# Shaping a minibinder against a putative acetyltransferase

The target was a putative acetyltransferase from Actinomycetes, possibly a single domain of the protein. Its site combined strand surfaces, arginine-bearing loops and a leucine-rich C-terminal helix. The binder had 65 residues, with two helices and a loop at each end.

Target sequence: MTGLEVRPAQETDRTSVRRVVEAAFGEEGERVADLVEALHAARRVQLSLVAEVDGAVAGHVQLNHSWVDAREALVDVLVLSPLSVAPAHQRSGLGTTLVATALAAARESGAPAVFLEGAPGYYGARGFGRASEHGFERPSVRIPDPAFQVALLPAHEAWMTGRLVYCDPFWAHDCVGLRDPLLAELEERLG

Starting binder: MFNASREDLRKSDDLGRKVRYRERVVEKARVLLENGELSKDRFTPEELKALKEEIELYKKHPGYY

Computed backbone of the complex, before any changes:
């Protein structure tokens, strides 16, 4: 990718980041963009990266603080959310670069793991695997087990297992998994 | 990196607990519907309020990831 630069996001990038997030997430774009801003306001953001292509912001990835409530101790972990690539740049390797850069930074920070909700095929090729296979529990049943993914980093130790607890903005902005489509049928049945 | 505390965890988990309660009410409704037993009489007033709120939220934002 010619002219590609990945760098920390700055305050002057706020509008561009919102635009890219909204474009990438379609119908959910406003809610995900509001989540991004709420995570910053709550001081939960550990890392925010933008990808510039020819001087224009075309991608964004964010690592946010959350916890694993392990038996032995409370473990500080990171949640990768969102990963956004402008539609014009999708399938160009930009998302792969953003994820690789984010994981390298997470490793350097000493974080033991990075979690996300995402397509297993996409993230499985990029350092992630099914989190339940490593003793982690979903923060909510709204997250399908195959989408509950983790990248284990060198600081991870085998005792670091248990339930992932999302930080408050994920819950407050309704950004945890999917609602059951049965709800449409329930309204009909209950009147 | 933020320095988490048990108090920060507790506040976030309280929000999650409220969401999980609503999830359990929806699951109760699913089981009742599948068994042909769904009716308002099978829910407390608190559960019906939670279910109605979930239905309204779904209509506005179906929720995708």
């Amino acid at each position: 990718m010619t002219g590609l630069e990945v760098r920390p996001a700055q305050e002057t990038d706020r509008t561009s980041v919102r635009r890219v997030v909204e474009a990438a997430f379609g119908e959910e774009g406003e809610r995900v963009a509001d989540l991004v801003e709420a995570l910053h306001a709550a001081r939960r953001v550990q890392l925010s990266l933008v990808a510039e292509v020819d001087g224009a912001v075309a991608g964004h990835v964010q690592l946010n603080h959350s916890w694993v409530d392990a038996r032995e101790a409370l473990v500080d972990v990171l949640v990768l959310s969102p990963l956004s690539v402008a539609p014009a740049h999708q399938r160009s390797g930009l998302g792969t670069t953003l994820v690789a850069t984010a994981l390298a930074a997470a490793r350097e920070s000493g974080a033991p793991a990075v979690f996300l909700e995402g397509a297993p095929g996409y993230y499985g090729a990029r350092g992630f695997g099914r989190a339940s296979e490593h003793g982690f529990e979903r923060p909510s049943v709204r997250i399908p087990d195959p989408a509950f993914q983790v990248a284990l980093l060198p600081a991870h130790e085998a005792w670091m297992t248990g339930r992932l607890v999302y930080c408050d903005p994920f819950w407050a902005h309704d950004c945890v998994g999917l609602r059951d489509p049965l709800l449409a049928e329930l309204e009909e049945r209950l009147g | 990196m933020f320095n988490a505390s048990r108090e920060d965890l507790r506040k976030s988990d309280d929000l999650g607990r409220k969401v999980r309660y609503r999830e359990r009410v929806v699951e109760k409704a699913r089981v009742l519907l599948e068994n042909g037993e769904l009716s308002k009489d099978r829910f407390t007033p608190e559960e019906l309020k939670a279910l109605k709120e979930e239905i309204e939220l779904y209509k506005k934002h179906p929720g995708y990831y």

All structures and outcomes were computed rather than measured, each effect coming from a comparison of modelled interfaces. Every trial applied one or more replacements to the incumbent, the best design so far, and was judged against it.

## Around the target's Arg142 and Arg179

Trial 1, Leu57Phe, was predicted to be deleterious. Leu57, in the binder's second helix, had packed against the target's Arg179, and the variant could not be placed reliably. A rigid ring may have fitted beside that arginine less well than leucine did.

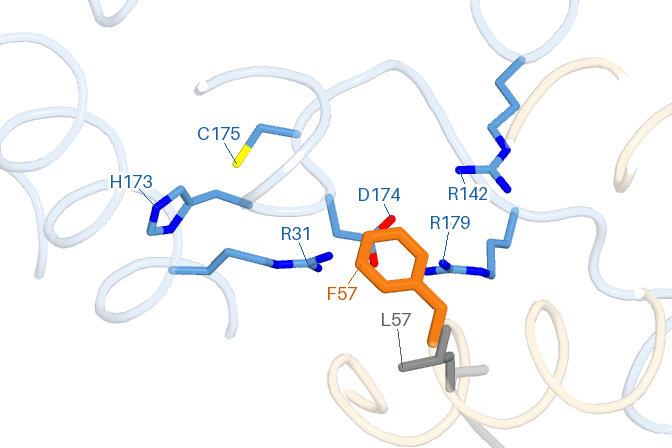
Leu57Phe overlaid on the earlier pose near the target's Arg179 and Asp174, with the old side chain gray, the new one orange and target residues blue. Throughout, dashed lines are the polar contacts of just the one model drawn; the text follows the consensus of the predictions, so the two can differ.

In trial 2, Arg30Tyr was predicted to be neutral. This first-helix position traded a salt bridge with the target's Asp180 for packing on Asp180 and Leu186, while keeping Leu182. The binder's Glu54 also lost its bridge to Arg142. Added nonpolar contact perhaps offset the lost charge pairs, and the incumbent stayed.

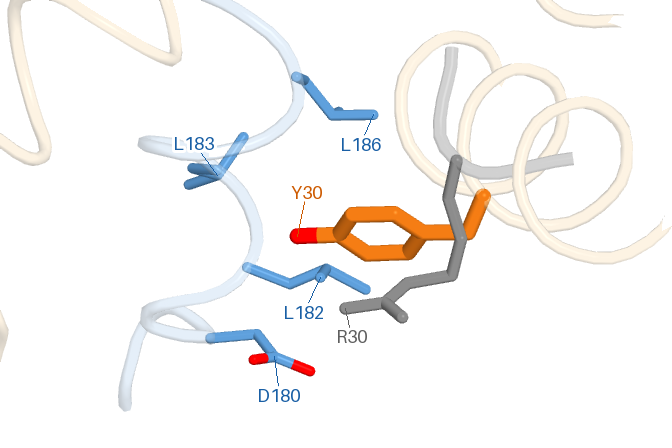
Arg30Tyr beside the target's Asp180, Leu182 and Leu186.

Glu23Tyr came out behind in the prediction for trial 3. In the first helix, Glu23 had hydrogen-bonded to the target's Ser140, packed on Val141 and formed a salt bridge with Arg142. No dependable pose emerged with tyrosine, suggesting that this loop favored an acidic partner.

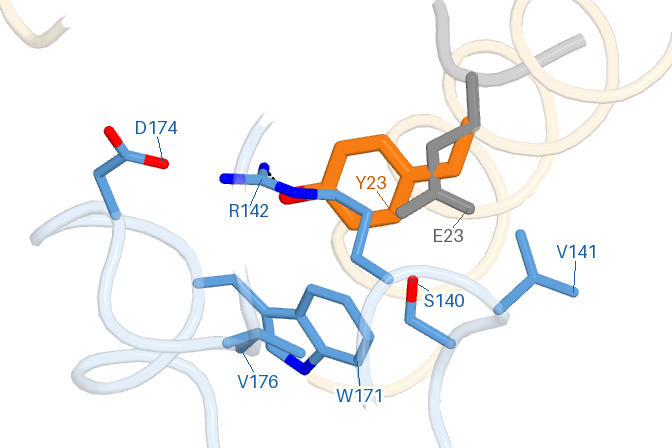
Glu23Tyr with the target's Ser140, Val141 and Arg142.

## The binder's ends and first helix

Trial 4 combined Phe2Ala/Ala4Ile/Leu9Tyr/Leu15Glu and was predicted to destabilize the complex. The original residues had rested on the target's His65, Trp67 and Trp171, among others. Leu15Glu also put an acid where leucine had touched the target's Asp168, a possible repulsion. The pose became uncertain, and no single replacement could be blamed.

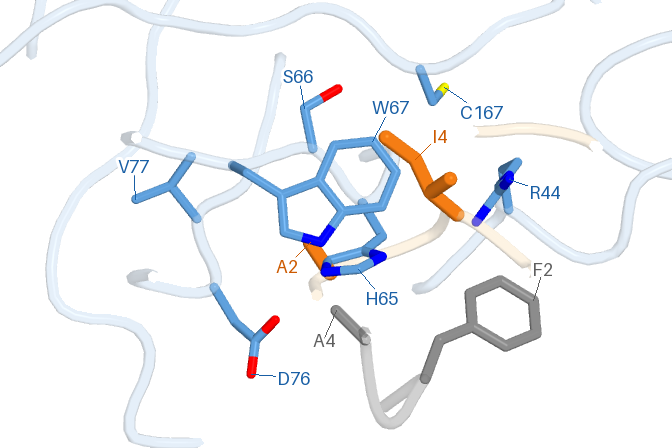
Phe2Ala and Ala4Ile overlaid on the earlier pose near the target's His65 and Trp67.

With Ala4Tyr/Ser5Glu/Glu23Lys/Tyr64Trp, trial 5 came out behind in the prediction. Ala4, Ser5 and Tyr64 had lain by the target's Trp67, Leu74 and Glu28 respectively, with Ser5 only grazing its neighbor. The variant had no trustworthy placement. Lysine facing the target's Arg142 was a plausible culprit, consistent with trial 3, but it was not tested alone.

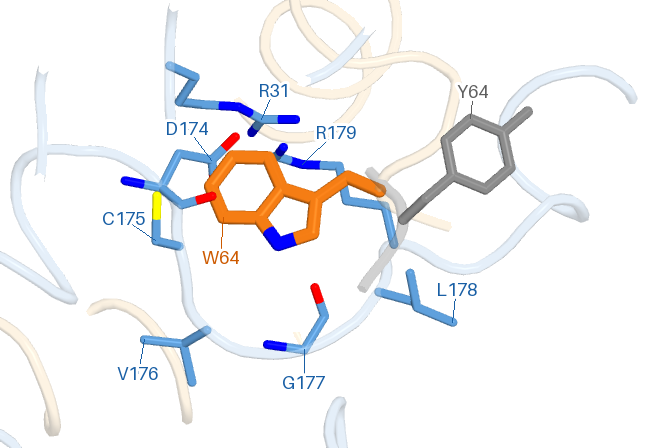
Tyr64Trp overlaid on the earlier pose near the target's Arg31, Cys175 and Leu178.

## The second helix and the target's C-terminal region

Glu54Ile, in trial 6, was predicted to be deleterious. The binder's Glu54 had formed salt bridges with the target's Arg142 and Arg179 while packing on Leu183. Isoleucine could offer packing but no charge, which probably explained why the model no longer settled on a pose.

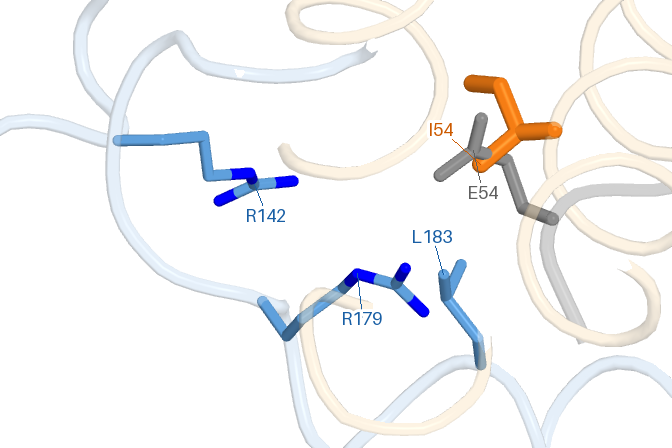
Glu54Ile among the target's Arg142, Arg179 and Leu183.

Trial 7 introduced Arg20Glu/Leu38Arg/Leu51Met/Glu54Lys, a set predicted to destabilize the complex. Arg20Glu removed a like-charge pairing with the target's Arg163, but Leu38Arg and Glu54Lys put positive charges where the binder had met Arg189, Arg142 and Arg179. Leu38 and Leu51 had also covered the target's Leu190. Without a reliable structure, these effects could not be separated.

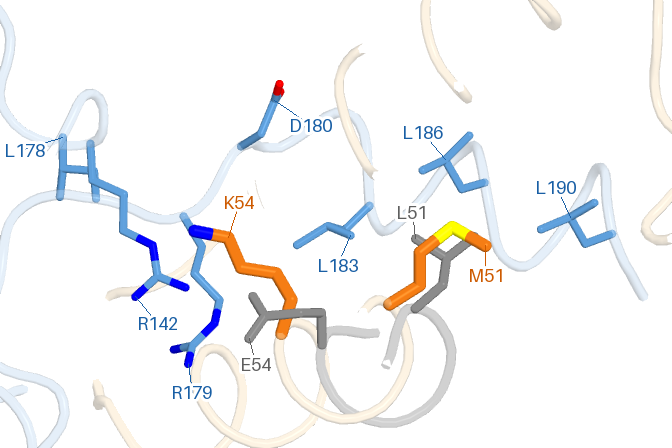
Glu54Lys and Leu51Met overlaid on the earlier pose near the target's Arg142, Arg179 and Leu190.

The prediction for trial 8 put Ile55Glu behind. The binder's Ile55 had nestled against the target's Leu183, Leu186 and Glu187, and the variant's placement was unresolved. A carboxylate was probably doubly unsuitable, being hard to bury against leucines and repelled by the neighboring glutamate.

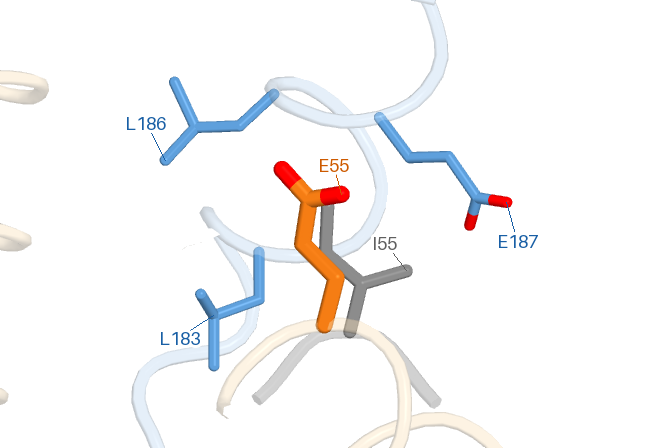
Ile55Glu facing the target's Leu183, Leu186 and Glu187.

## The Trp67 surface and other parts of the site

In trial 9, Ser12Ala was predicted to be neutral and was not kept. Alanine in the first helix still packed on the target's Cys167 and Asp168, but lost serine's contact with Trp67 and its hydrogen bond to the Asp168 backbone. The binder's Leu9 also slipped off Val165. The hydrogen bond apparently added little, perhaps because water could replace it.

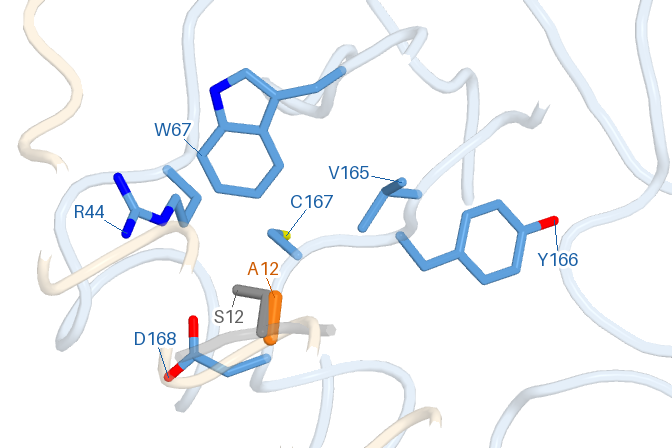
Ser12Ala near the target's Trp67, Cys167 and Asp168.

Ala29Arg/Leu51Ile/Glu56Met/Leu57Phe was predicted to be deleterious in trial 10. Ala29 and Leu51 had packed on the target's Leu186 and Leu190, while Glu56 had sat near the like-charged Glu187. Any relief of that repulsion was not enough to give a credible pose. Leu57Phe had already lost ground alone, so the other replacements could not be judged.

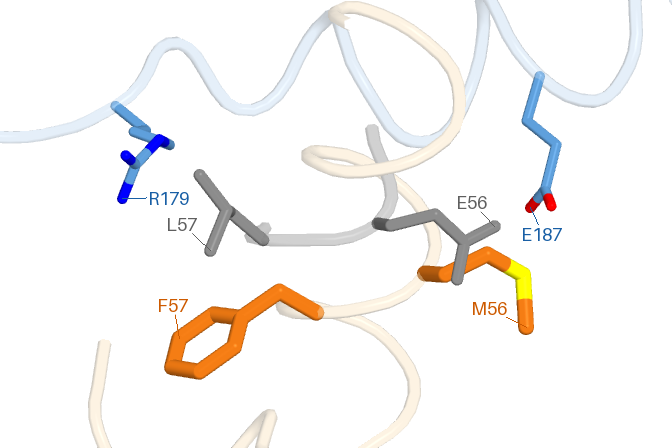
Leu57Phe and Glu56Met overlaid on the earlier pose near the target's Arg179 and Glu187.

Trial 11 changed the binder's last residue, and Tyr65Glu came out level in the prediction. Tyrosine had packed on the target's Pro144, Ala147, Gly177 and Leu178, whereas glutamate made no lasting contact. The contacts did not explain why this cost so little. The incumbent remained.

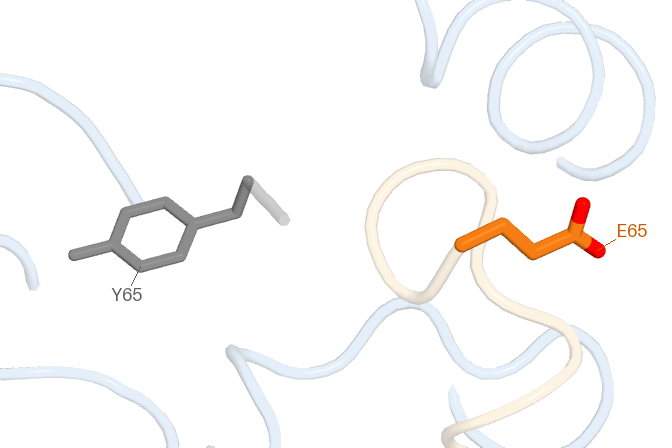
Tyr65Glu with the old binder overlaid on the new pose and no target residue close enough to draw.

Leu9Tyr, in trial 12, was predicted to stabilize the complex greatly. The tyrosine kept this first-helix position's packing on the target's Trp67, Leu74 and Val165 and added a hydrogen bond to Asp69. Elsewhere, the binder's Lys11 reached Asp168 and its Tyr64 reached Leu178. A ring with a polar tip seemed well matched to a nonpolar patch edged by an acid. This variant became the incumbent, showing that trial 4 had concealed a useful replacement.

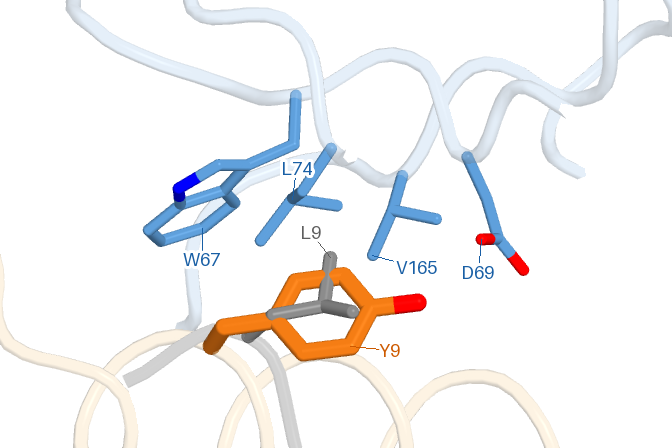
Leu9Tyr with the target's Trp67, Asp69, Leu74 and Val165.

## The terminal loops and adjoining helices

Trial 13 applied Met1His/Leu15Gly/Val19Ile/Lys59Gln and came out far behind in the prediction. Met1 had packed on the target's Ser109 and Ala111, Leu15 and Val19 on Trp171, and Lys59 had formed a salt bridge with Glu187. No convincing pose remained. Glycine could have uncovered the tryptophan and loosened the first helix, while glutamine gave up a charge pair, though neither was isolated.

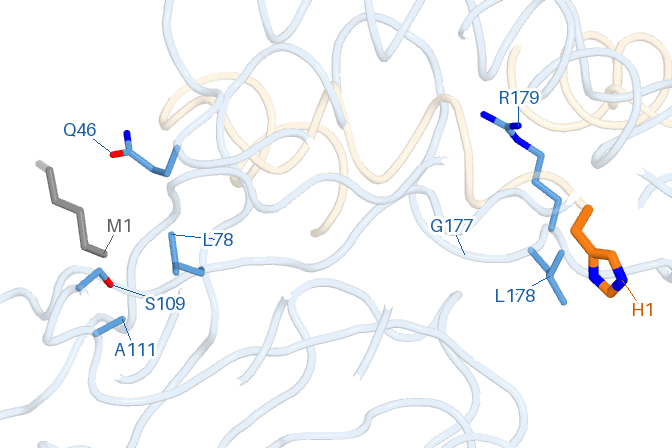
Met1His overlaid on the earlier pose near the target's Ser109 and Ala111.

Leu57Phe returned in trial 14, now alongside Tyr9, and was predicted to be strongly deleterious. Where leucine had packed on the target's Arg179, the ring only brushed Arg179 and Asp174. The binder's His61 gained contact with Asp174, but Ser12 lost a backbone hydrogen bond to Trp171, Glu23 its packing on Arg142 and Leu33 its packing on Leu182. These scattered losses suggested that the ring shifted the binder's seating.

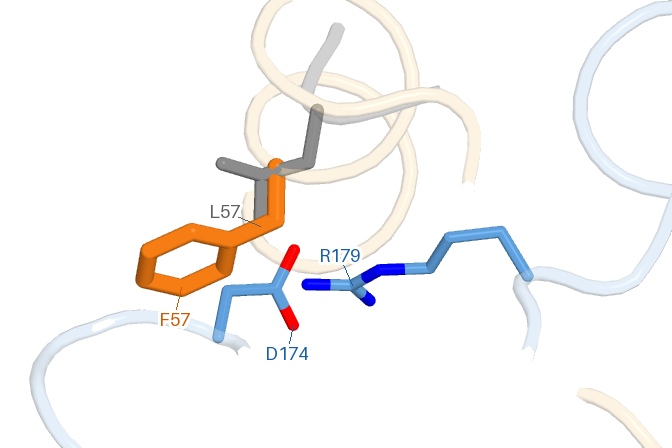
Leu57Phe beside the target's Asp174 and Arg179.

In trial 15, Phe2Leu/Ala4Leu/Pro62Lys/Tyr64Ile was predicted to be beneficial. At the binder's N-terminus, Leu2 kept the target's His65, gave up Asp76 and gained Arg44, Val45 and Gln46, with a backbone hydrogen bond to Gln46. Leu4 added Arg44 and His65 to its Trp67 contact.

At the other end, position 62, previously without a steady contact, formed a backbone-to-backbone hydrogen bond with the target's Arg179. Ile64 made one with Gly177 and exchanged Leu178 for Glu28, Arg31, Val32 and Cys175. The binder's His61 gained a hydrogen bond to Asp174, although Glu54 lost packing on Arg179. Both loops seemed to lie more snugly, with removal of proline freeing a backbone NH. The replacements shared the credit and passed together into the new incumbent.

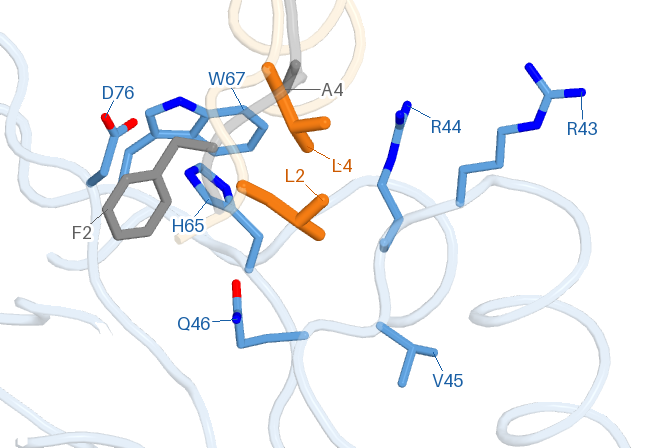
Phe2Leu and Ala4Leu against the target's Arg44, Gln46, His65 and Trp67.

Trial 16, Met1Gly/Ser5Tyr/Tyr58Trp/His61Met, was predicted to destabilize the complex severely. Met1 had covered a patch around the target's Leu78, Ser5 had grazed Trp67, and Tyr58 had fitted against Arg179, Pro181, Leu183 and Ala184. His61 had hydrogen-bonded to Arg31 and Asp174. The variant could not be positioned with confidence, and lost packing, crowding or lost polar bonds could each have contributed.

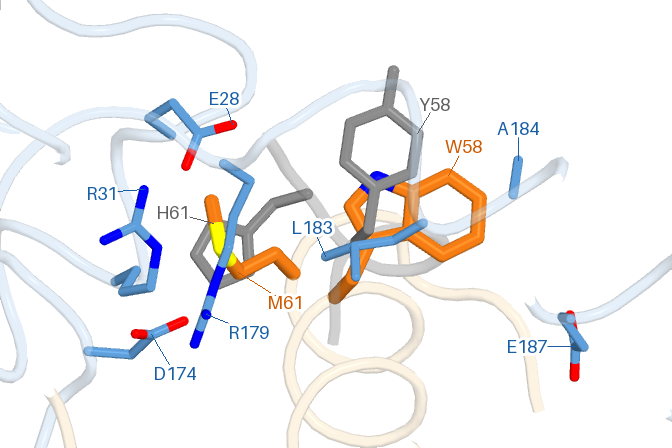
Tyr58Trp and His61Met near the target's Arg31, Asp174, Arg179 and Leu183.

Asp8Glu came out behind in the prediction for trial 17. This first-helix position kept its salt bridge with the target's Arg44 but no longer packed on Trp67. Since the charge was unchanged, the shorter aspartate probably had the better reach for meeting both residues.

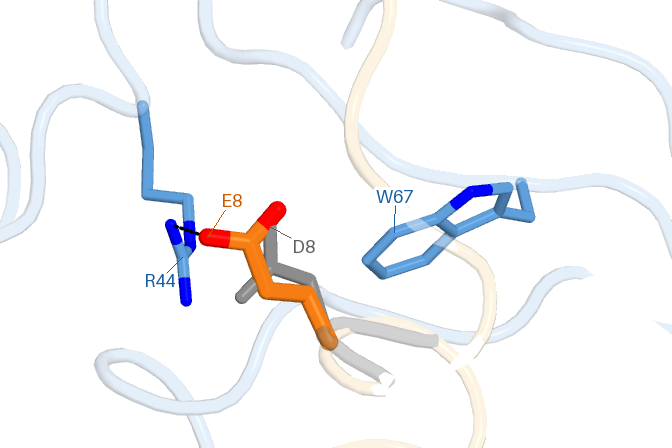
Asp8Glu with the target's Arg44 and Trp67.

## What this target wants from a binder

The best design came from trial 15, carried Phe2Leu/Ala4Leu/Leu9Tyr/Pro62Lys/Tyr64Ile, and finished far ahead of the start, with a confidently predicted interface.

Final binder: MLNLSREDYRKSDDLGRKVRYRERVVEKARVLLENGELSKDRFTPEELKALKEEIELYKKHKGIY

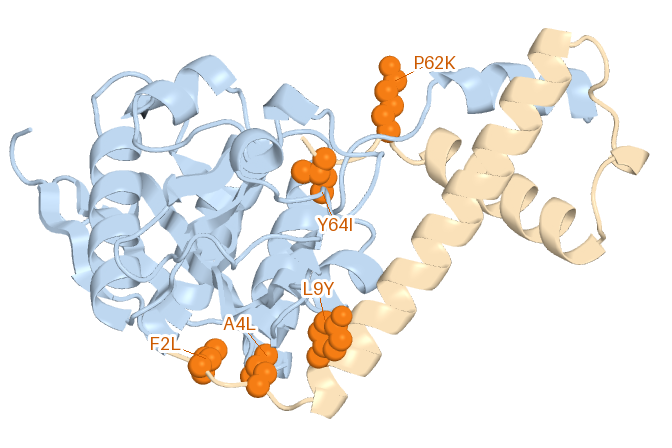
The final complex, with the target pale blue, the binder pale orange and side chains that differ from the start as orange spheres.

The predictions favored tyrosine at binder position 9, packing on the target's Trp67 while bonding to Asp69. They favored acids facing the target's arginines: Asp8 for Arg44, Glu23 for Arg142, and Glu54 for Arg142 and Arg179. They also favored aliphatic side chains in the second helix, with Ile55 against the target's leucines and Leu57 against Arg179.

In the terminal loops, Leu2, Leu4, Lys62 and Ile64 were favored as a group, providing close packing and backbone hydrogen bonds. The binder's Met1, Leu15, Tyr58 and His61 also sat in the interface, but were changed only in combinations. Positions 12, 30 and 65 each tolerated the replacement tried.

The predictions argued against removing the negative charge at binder position 23 or 54, introducing one at 55, placing phenylalanine at 57, or lengthening the acid at 8.